# Nanobody edits against a Streptosporangiaceae anti-sigma factor antagonist

The target was an anti-sigma factor antagonist from Streptosporangiaceae.

Target sequence: MTMLSLTTTDHPAVTVITLDGEIDVLTADHLRQSIDQALARGRSRLVIDAAGLGFCDSGGLHTLIAGQRRATSAGGWLHLAHAHGYLQRLLELTQLIELFPRDPQLERLLRR

Starting nanobody (VHH), numbered sequentially rather than by an antibody scheme: EVQLVESGGGLVQAGGSLRLSCVASGITISGRSLAWYRQPPGNERDWVATIFNDELTYADSVKGRFTVSRDNAKNTLYLQMNSLEPEDTATYYCWDLNRNIWGQGTLVTVSS

The predicted pose of the binder on its target:
């Protein structure tokens, strides 16, 4: 029913996790696992590219917040690229936009 | 309550060895993702090594010299450090990646 595809790319300075599909109760653990795998490789500077993300519920937002906390704790950060739609609305309603600073340089490189 | 307690740090001459321990309480470390980080004096925390779903990964700077192991019966994560160099001087921390919990750290000083 619900599908989420994740692609992880390690660049010299950052790791990009590209999302395609939807985040809900059935798929949020896939996102958490991708973040865990990057952190397990010592990659604590993360970008979540949400250009292909068609839906995100409050559980998906919680997963992003938990990932941001872990990345920051390890000395890095977690940023969002191309947040829009449901995710952008959730960030606005919860007043959490500042937790996920945009990275305009990387957004340009990701062609969205 | 979940706690991680590191021990085994101390003063060692270059070329020497130390084994660090991280004893966990409040969680069972079997099957969990745990990492070693270090913070050199005046610097940020650096990733050292991770055990993730029984897979071991190491930072390039310590490959071949450091080994991570786990004793599930003692609920303890180990870091065996061989061929120590002055650049290995740091406070070493154990991190539960999943719960985002850090130990208090143990100081390793490598003298030339």

All structures and binding outcomes here came from computation, not measurement.

Trial 1. N100->D was evaluated for its effect on binding to the target, and the prediction was unfavorable. In the binder's CDR3, N100 lay against target R70 and hydrogen-bonded to target S73, and the aspartate did both as well. A negative charge beside an arginine might have been expected to help, and the unchanged contacts did not explain the decline. The starting design remained the reference, the best design so far.

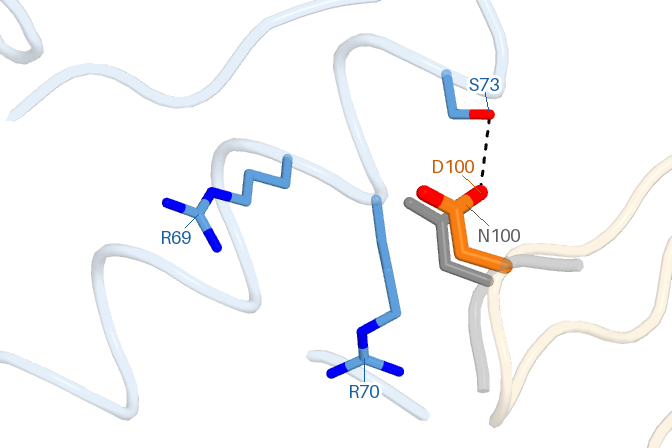
N100->D beside target R69, R70 and S73, with the old side chain in gray, the new one in orange and target residues in blue. Here and below, any dashes link polar atoms that lie close in one sampled model; some don't hold up in repeat predictions, and the text doesn't count them.

Trial 2. In the presence of F52->V, predicted binding appeared greatly diminished. The ring of F52, in CDR2, rested on D36, Q37 and A40 of a target helix, whereas the valine variant could not be placed on the target with confidence. A short, branched side chain probably could not cover the stretch of helix that the ring had spanned.

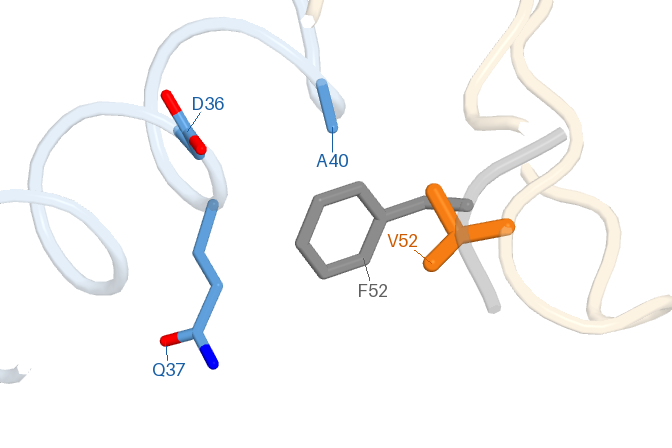
F52->V with target D36, Q37 and A40.

Trial 3. With E55->D and T57->Y, both in CDR2, the binder's modelled hold on the target loosened sharply. E55 had made no consistent contact, while T57 had hydrogen-bonded to the backbone of target A40. One edit shortened an acidic side chain and the other introduced a large ring, but no reliable complex emerged, and this trial could not separate their effects.

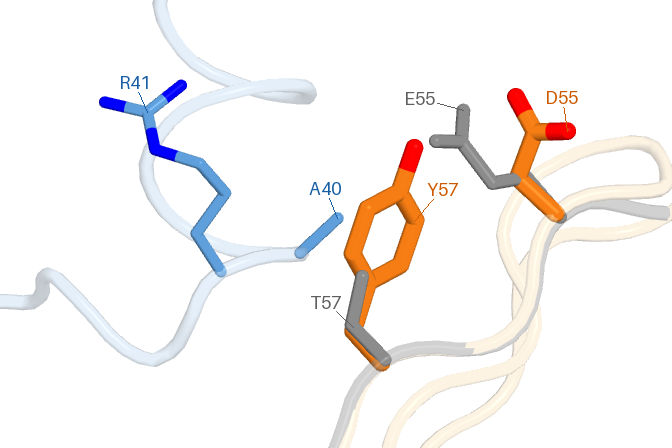
T57->Y and E55->D, overlaid on the reference pose, with target A40 and R41.

Trial 4. The predicted affinity conferred by S33->Y and L97->I trailed that of the reference by a wide margin. S33, in CDR1, had no stable partner on the target. L97, in CDR3, touched target D36, L39 and A40 and made a backbone hydrogen bond to target R70. The variant's placement was uncertain, and the cause could have been the added bulk at 33, the shifted branch at 97 or both.

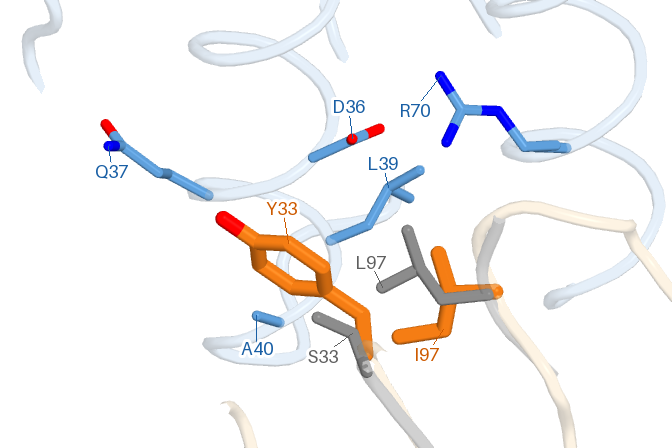
L97->I and S33->Y, overlaid on the reference pose, with target D36, Q37, L39, A40 and R70.

Trial 5. Under the T57->Y variant, interaction with the target was predicted to be strongly disfavored. The edit replaced the small threonine that bonded to the backbone of target A40, and no dependable binding mode was found. Tyrosine was thus enough to harm the starting design without E55->D, although there were no trustworthy new contacts to show why.

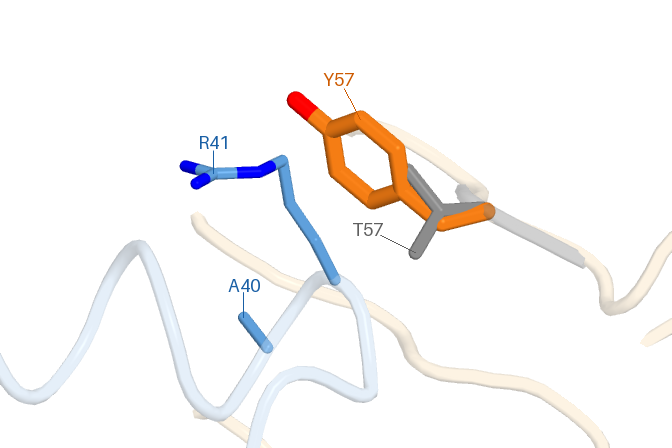
T57->Y, overlaid on the reference pose, with target A40 and R41.

Trial 6. F52->P and N100->P were evaluated together, and the computed effect on binding was highly unfavorable. F52 had covered target D36, Q37 and A40, and N100 had engaged target R70 and S73. The variant had no well-defined position on the target. Proline offers neither an aromatic face nor a polar side chain, and it restricts the backbone, so either loop may have suffered.

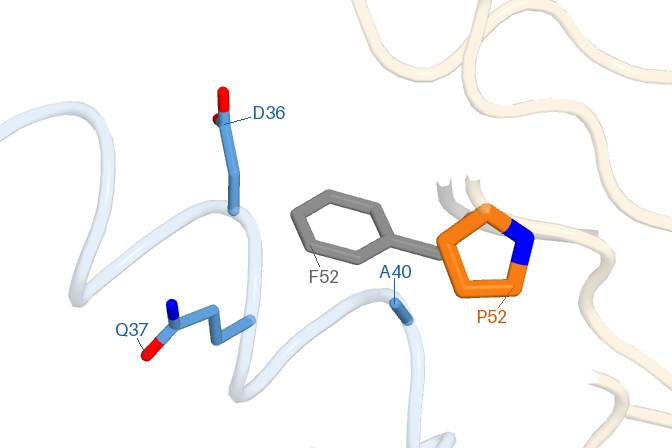
F52->P, overlaid on the reference pose, with target D36, Q37 and A40.

Trial 7. In the presence of S33->Y and N100->D, modelled binding appeared much diminished. The complex was too uncertain to tell whether binder position 100 still reached target R70 and S73. Since N100->D alone had cost less, the tyrosine probably added to the damage, even though the serine it replaced had no lasting contact with the target.

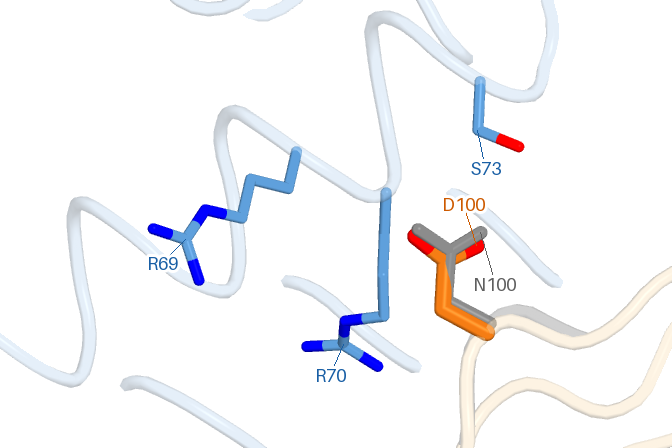
N100->D, overlaid on the reference pose, with target R69, R70 and S73.

Trial 8. With R32->N and N100->D, the binder's predicted hold on the target tightened. Binder position 32, in CDR1, made no persistent contact before or after. D100 kept the contacts with target R70 and S73, while framework W102 lost its contact with target A74. Because N100->D alone had done worse, the gain pointed to R32->N, at least alongside D100. The contacts did not explain it, though a change in loop shape or overall charge might. Both edits were carried forward into the new reference.

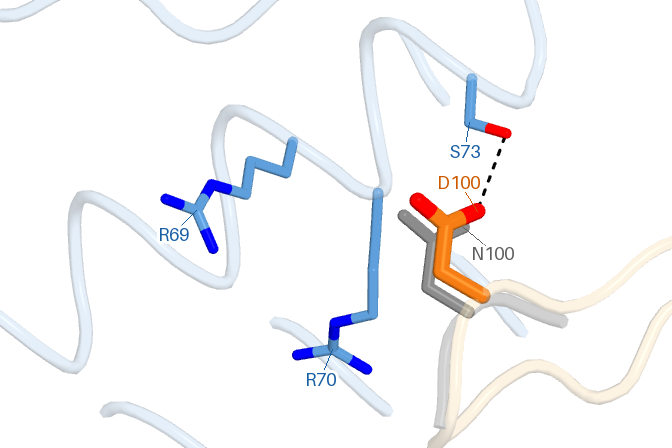
N100->D with target R69, R70 and S73.

Trial 9. The computed affinity conferred by L97->I fell far below that of the reference. The leucine had sat against target L39 and A40, but isoleucine reached only A40, and binder T57 lost its hydrogen bond to the A40 backbone. The two side chains are equal in size and both hydrophobic, so shape probably mattered: branching nearer the backbone may have cost reach and shifted the neighboring fit.

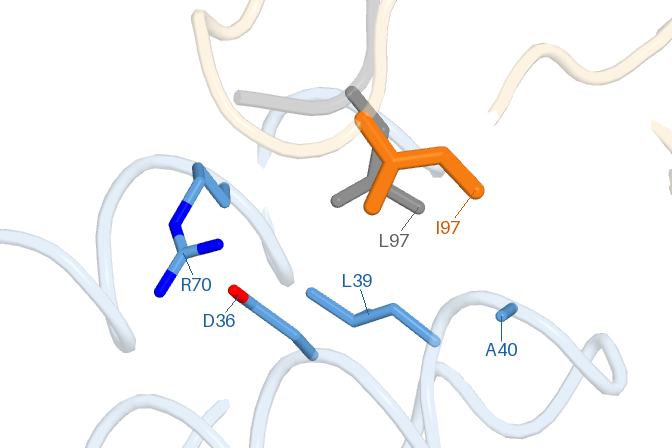
L97->I with target D36, L39, A40 and R70.

Trial 10. Under the T57->Y variant, interaction with the target was predicted to be favored. The binder gave up this position's hydrogen bond to the backbone of target A40, and the tyrosine lay against target A40 and R41 instead. An aromatic ring plausibly suited the alanine methyl and the long arginine side chain. The same edit had done badly in trial 5, so its benefit apparently depended on R32->N, N100->D or both. Y57 was kept, and this design became the reference.

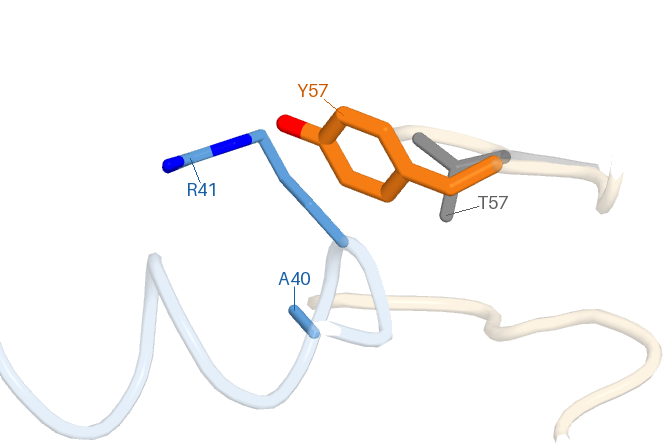
T57->Y with target A40 and R41.

Trial 11. Y57->F and W95->K were evaluated as a pair, and the prediction for binding was very unfavorable. Y57 had contacted target A40 and R41, and W95, in CDR3, had rested on target R70 and A74. No credible arrangement was found for the variant. Swapping a broad ring for a positive charge near an arginine was a plausible cause, but loss of the tyrosine hydroxyl could not be ruled out.

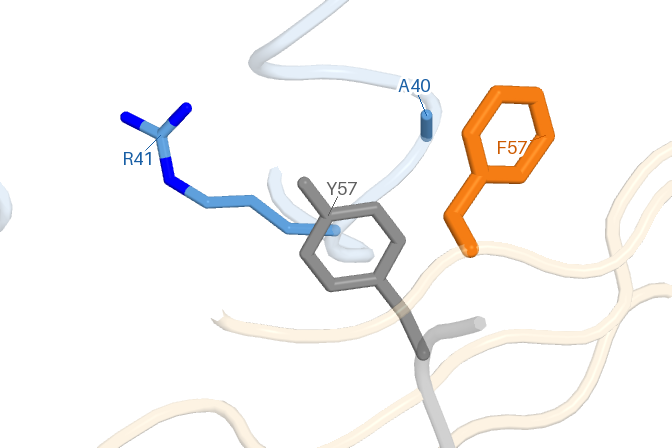
Y57->F with target A40 and R41.

Trial 12. In the presence of T50->W and D100->W, computed binding appeared severely diminished. T50, in CDR2, had both touched target A40 and hydrogen-bonded to its backbone, while D100 had met target R70 and S73. The variant's position could not be established. Either tryptophan may have crowded a site where a small polar residue had supplied a hydrogen bond.

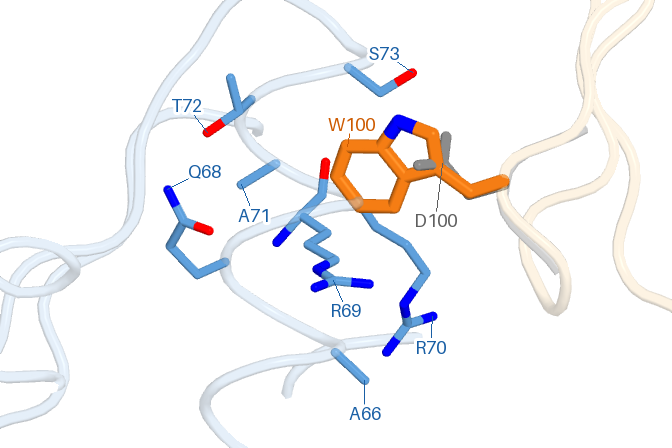
D100->W, overlaid on the reference pose, with target residues including R69, R70 and S73.

Trial 13. With F52->W and L97->F, the binder's expected hold on the target loosened greatly. Both original residues had met the same target helix, F52 at D36, Q37 and A40, and L97 at L39 and A40. The modelling gave no clear complex once both were enlarged. Room around A40 may have been limited, but neither edit was tested alone.

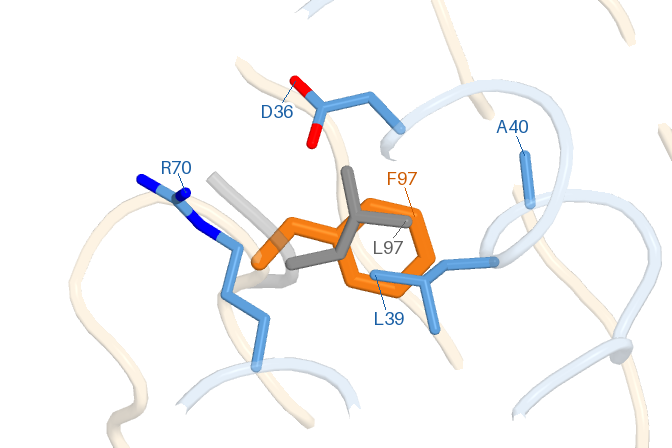
L97->F with target D36, L39, A40 and R70.

Trial 14. The predicted affinity conferred by L97->V trailed that of the reference. Valine still touched target L39 but lost target A40 and the backbone hydrogen bond to target R70. Like isoleucine, it branches close to the backbone and seemed unable to bridge L39 and A40, although its penalty was smaller.

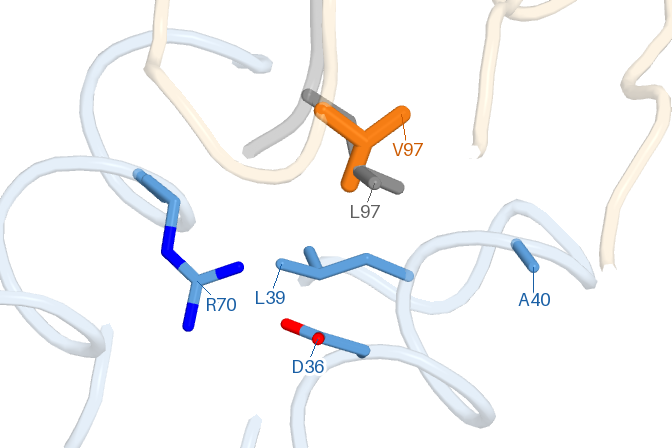
L97->V with target D36, L39, A40 and R70.

Trial 15. Under the L97->R variant, the modelled interaction was heavily disfavored. Leucine had offered a nonpolar surface to target L39 and A40, and with arginine the binder could not be reliably positioned. A long, positively charged side chain was probably a poor match for that patch and for nearby target R70, despite the acidic target D36 alongside.

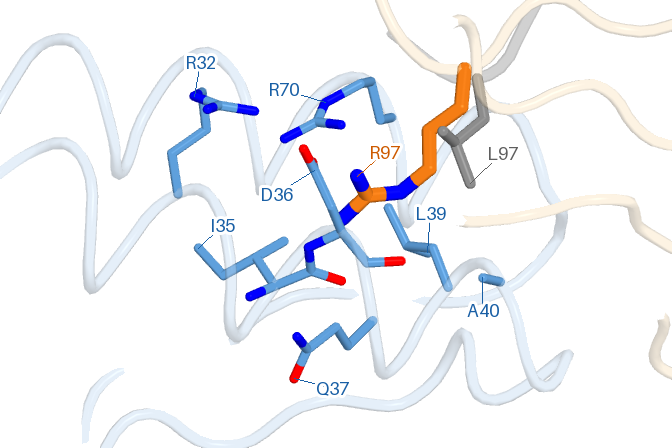
L97->R, overlaid on the reference pose, with target residues including D36, L39, A40 and R70.

Trial 16. F52->Y was evaluated for its effect on binding, and the prediction was roughly neutral. Tyrosine covered target D36, Q37 and A40 just as phenylalanine had. Set against the valine result, this suggested that the six-membered ring did the work and the hydroxyl was merely tolerated. The reference kept F52.

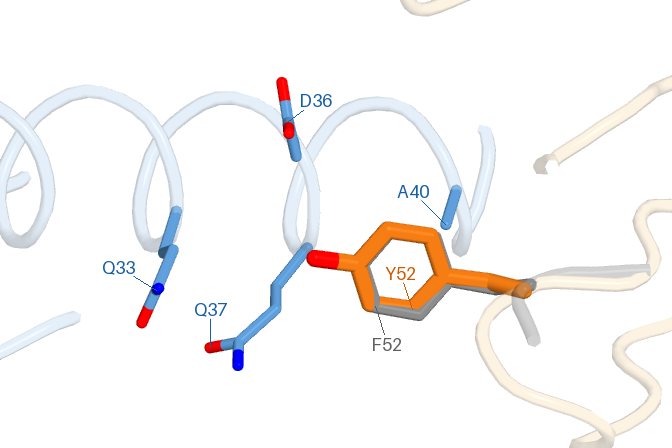
F52->Y with target Q33, D36, Q37 and A40.

Trial 17. In the presence of Y57->E, predicted binding appeared sharply diminished. The tyrosine had lain against target A40 and R41. Glutamate could in principle have paired with that arginine, but no convincing complex was obtained. In this reference, the ring's broad surface was probably worth more than a complementary charge.

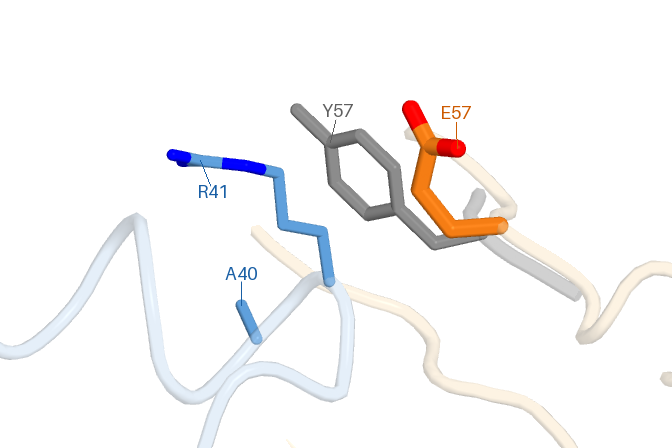
Y57->E with target A40 and R41.

The best design overall came from trial 10 and carried R32->N, T57->Y and N100->D. It was predicted to bind far better than the starting design, and its interface was modelled with confidence.

Final sequence: EVQLVESGGGLVQAGGSLRLSCVASGITISGNSLAWYRQPPGNERDWVATIFNDELYYADSVKGRFTVSRDNAKNTLYLQMNSLEPEDTATYYCWDLNRDIWGQGTLVTVSS

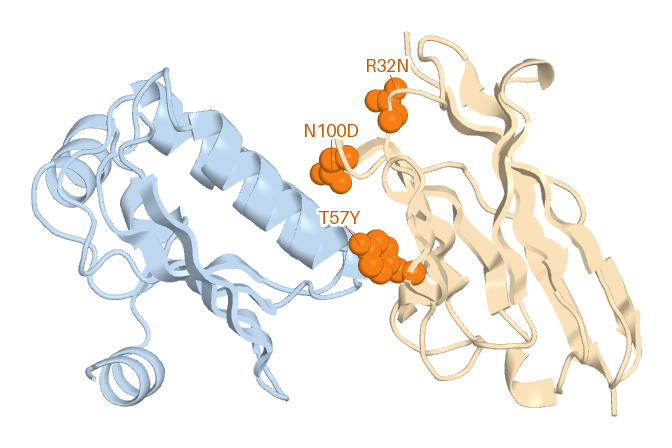
The whole final complex, with the target in pale blue, the binder in pale orange and the side chains that differ from the start as orange spheres.

The predictions favored a binder that covered two helical patches of the target, one around A40 and the other from R70 to A74. On the first, they favored a six-membered aromatic ring, F or Y, at binder position 52, and leucine at 97 to bridge target L39 and A40. The binder's small, polar T50 supplied a hydrogen bond to the A40 backbone, and framework W47 lay against target R41 and G42. Tyrosine was preferred at binder position 57, but only once N32 and D100 were present.

On the second patch, the binder's aromatic W95 covered target R70 and A74, framework Y37 met target A74, and both W102 and the small, polar D100 hydrogen-bonded to target S73. D100 was part of a gain only together with binder N32, which had no stable contact of its own. Binder Y37, W47 and W102 were never edited, and T50 and W95 never alone, so their roles rested mainly on modelled contacts.

The predictions argued against V at binder position 52, against I, V or R at 97, and against E at 57. With less certainty about the individual edits, they also argued against the pairs that introduced Y at 33, prolines at 52 and 100, tryptophans at 50 and 100, W at 52 with F at 97, or F at 57 with K at 95.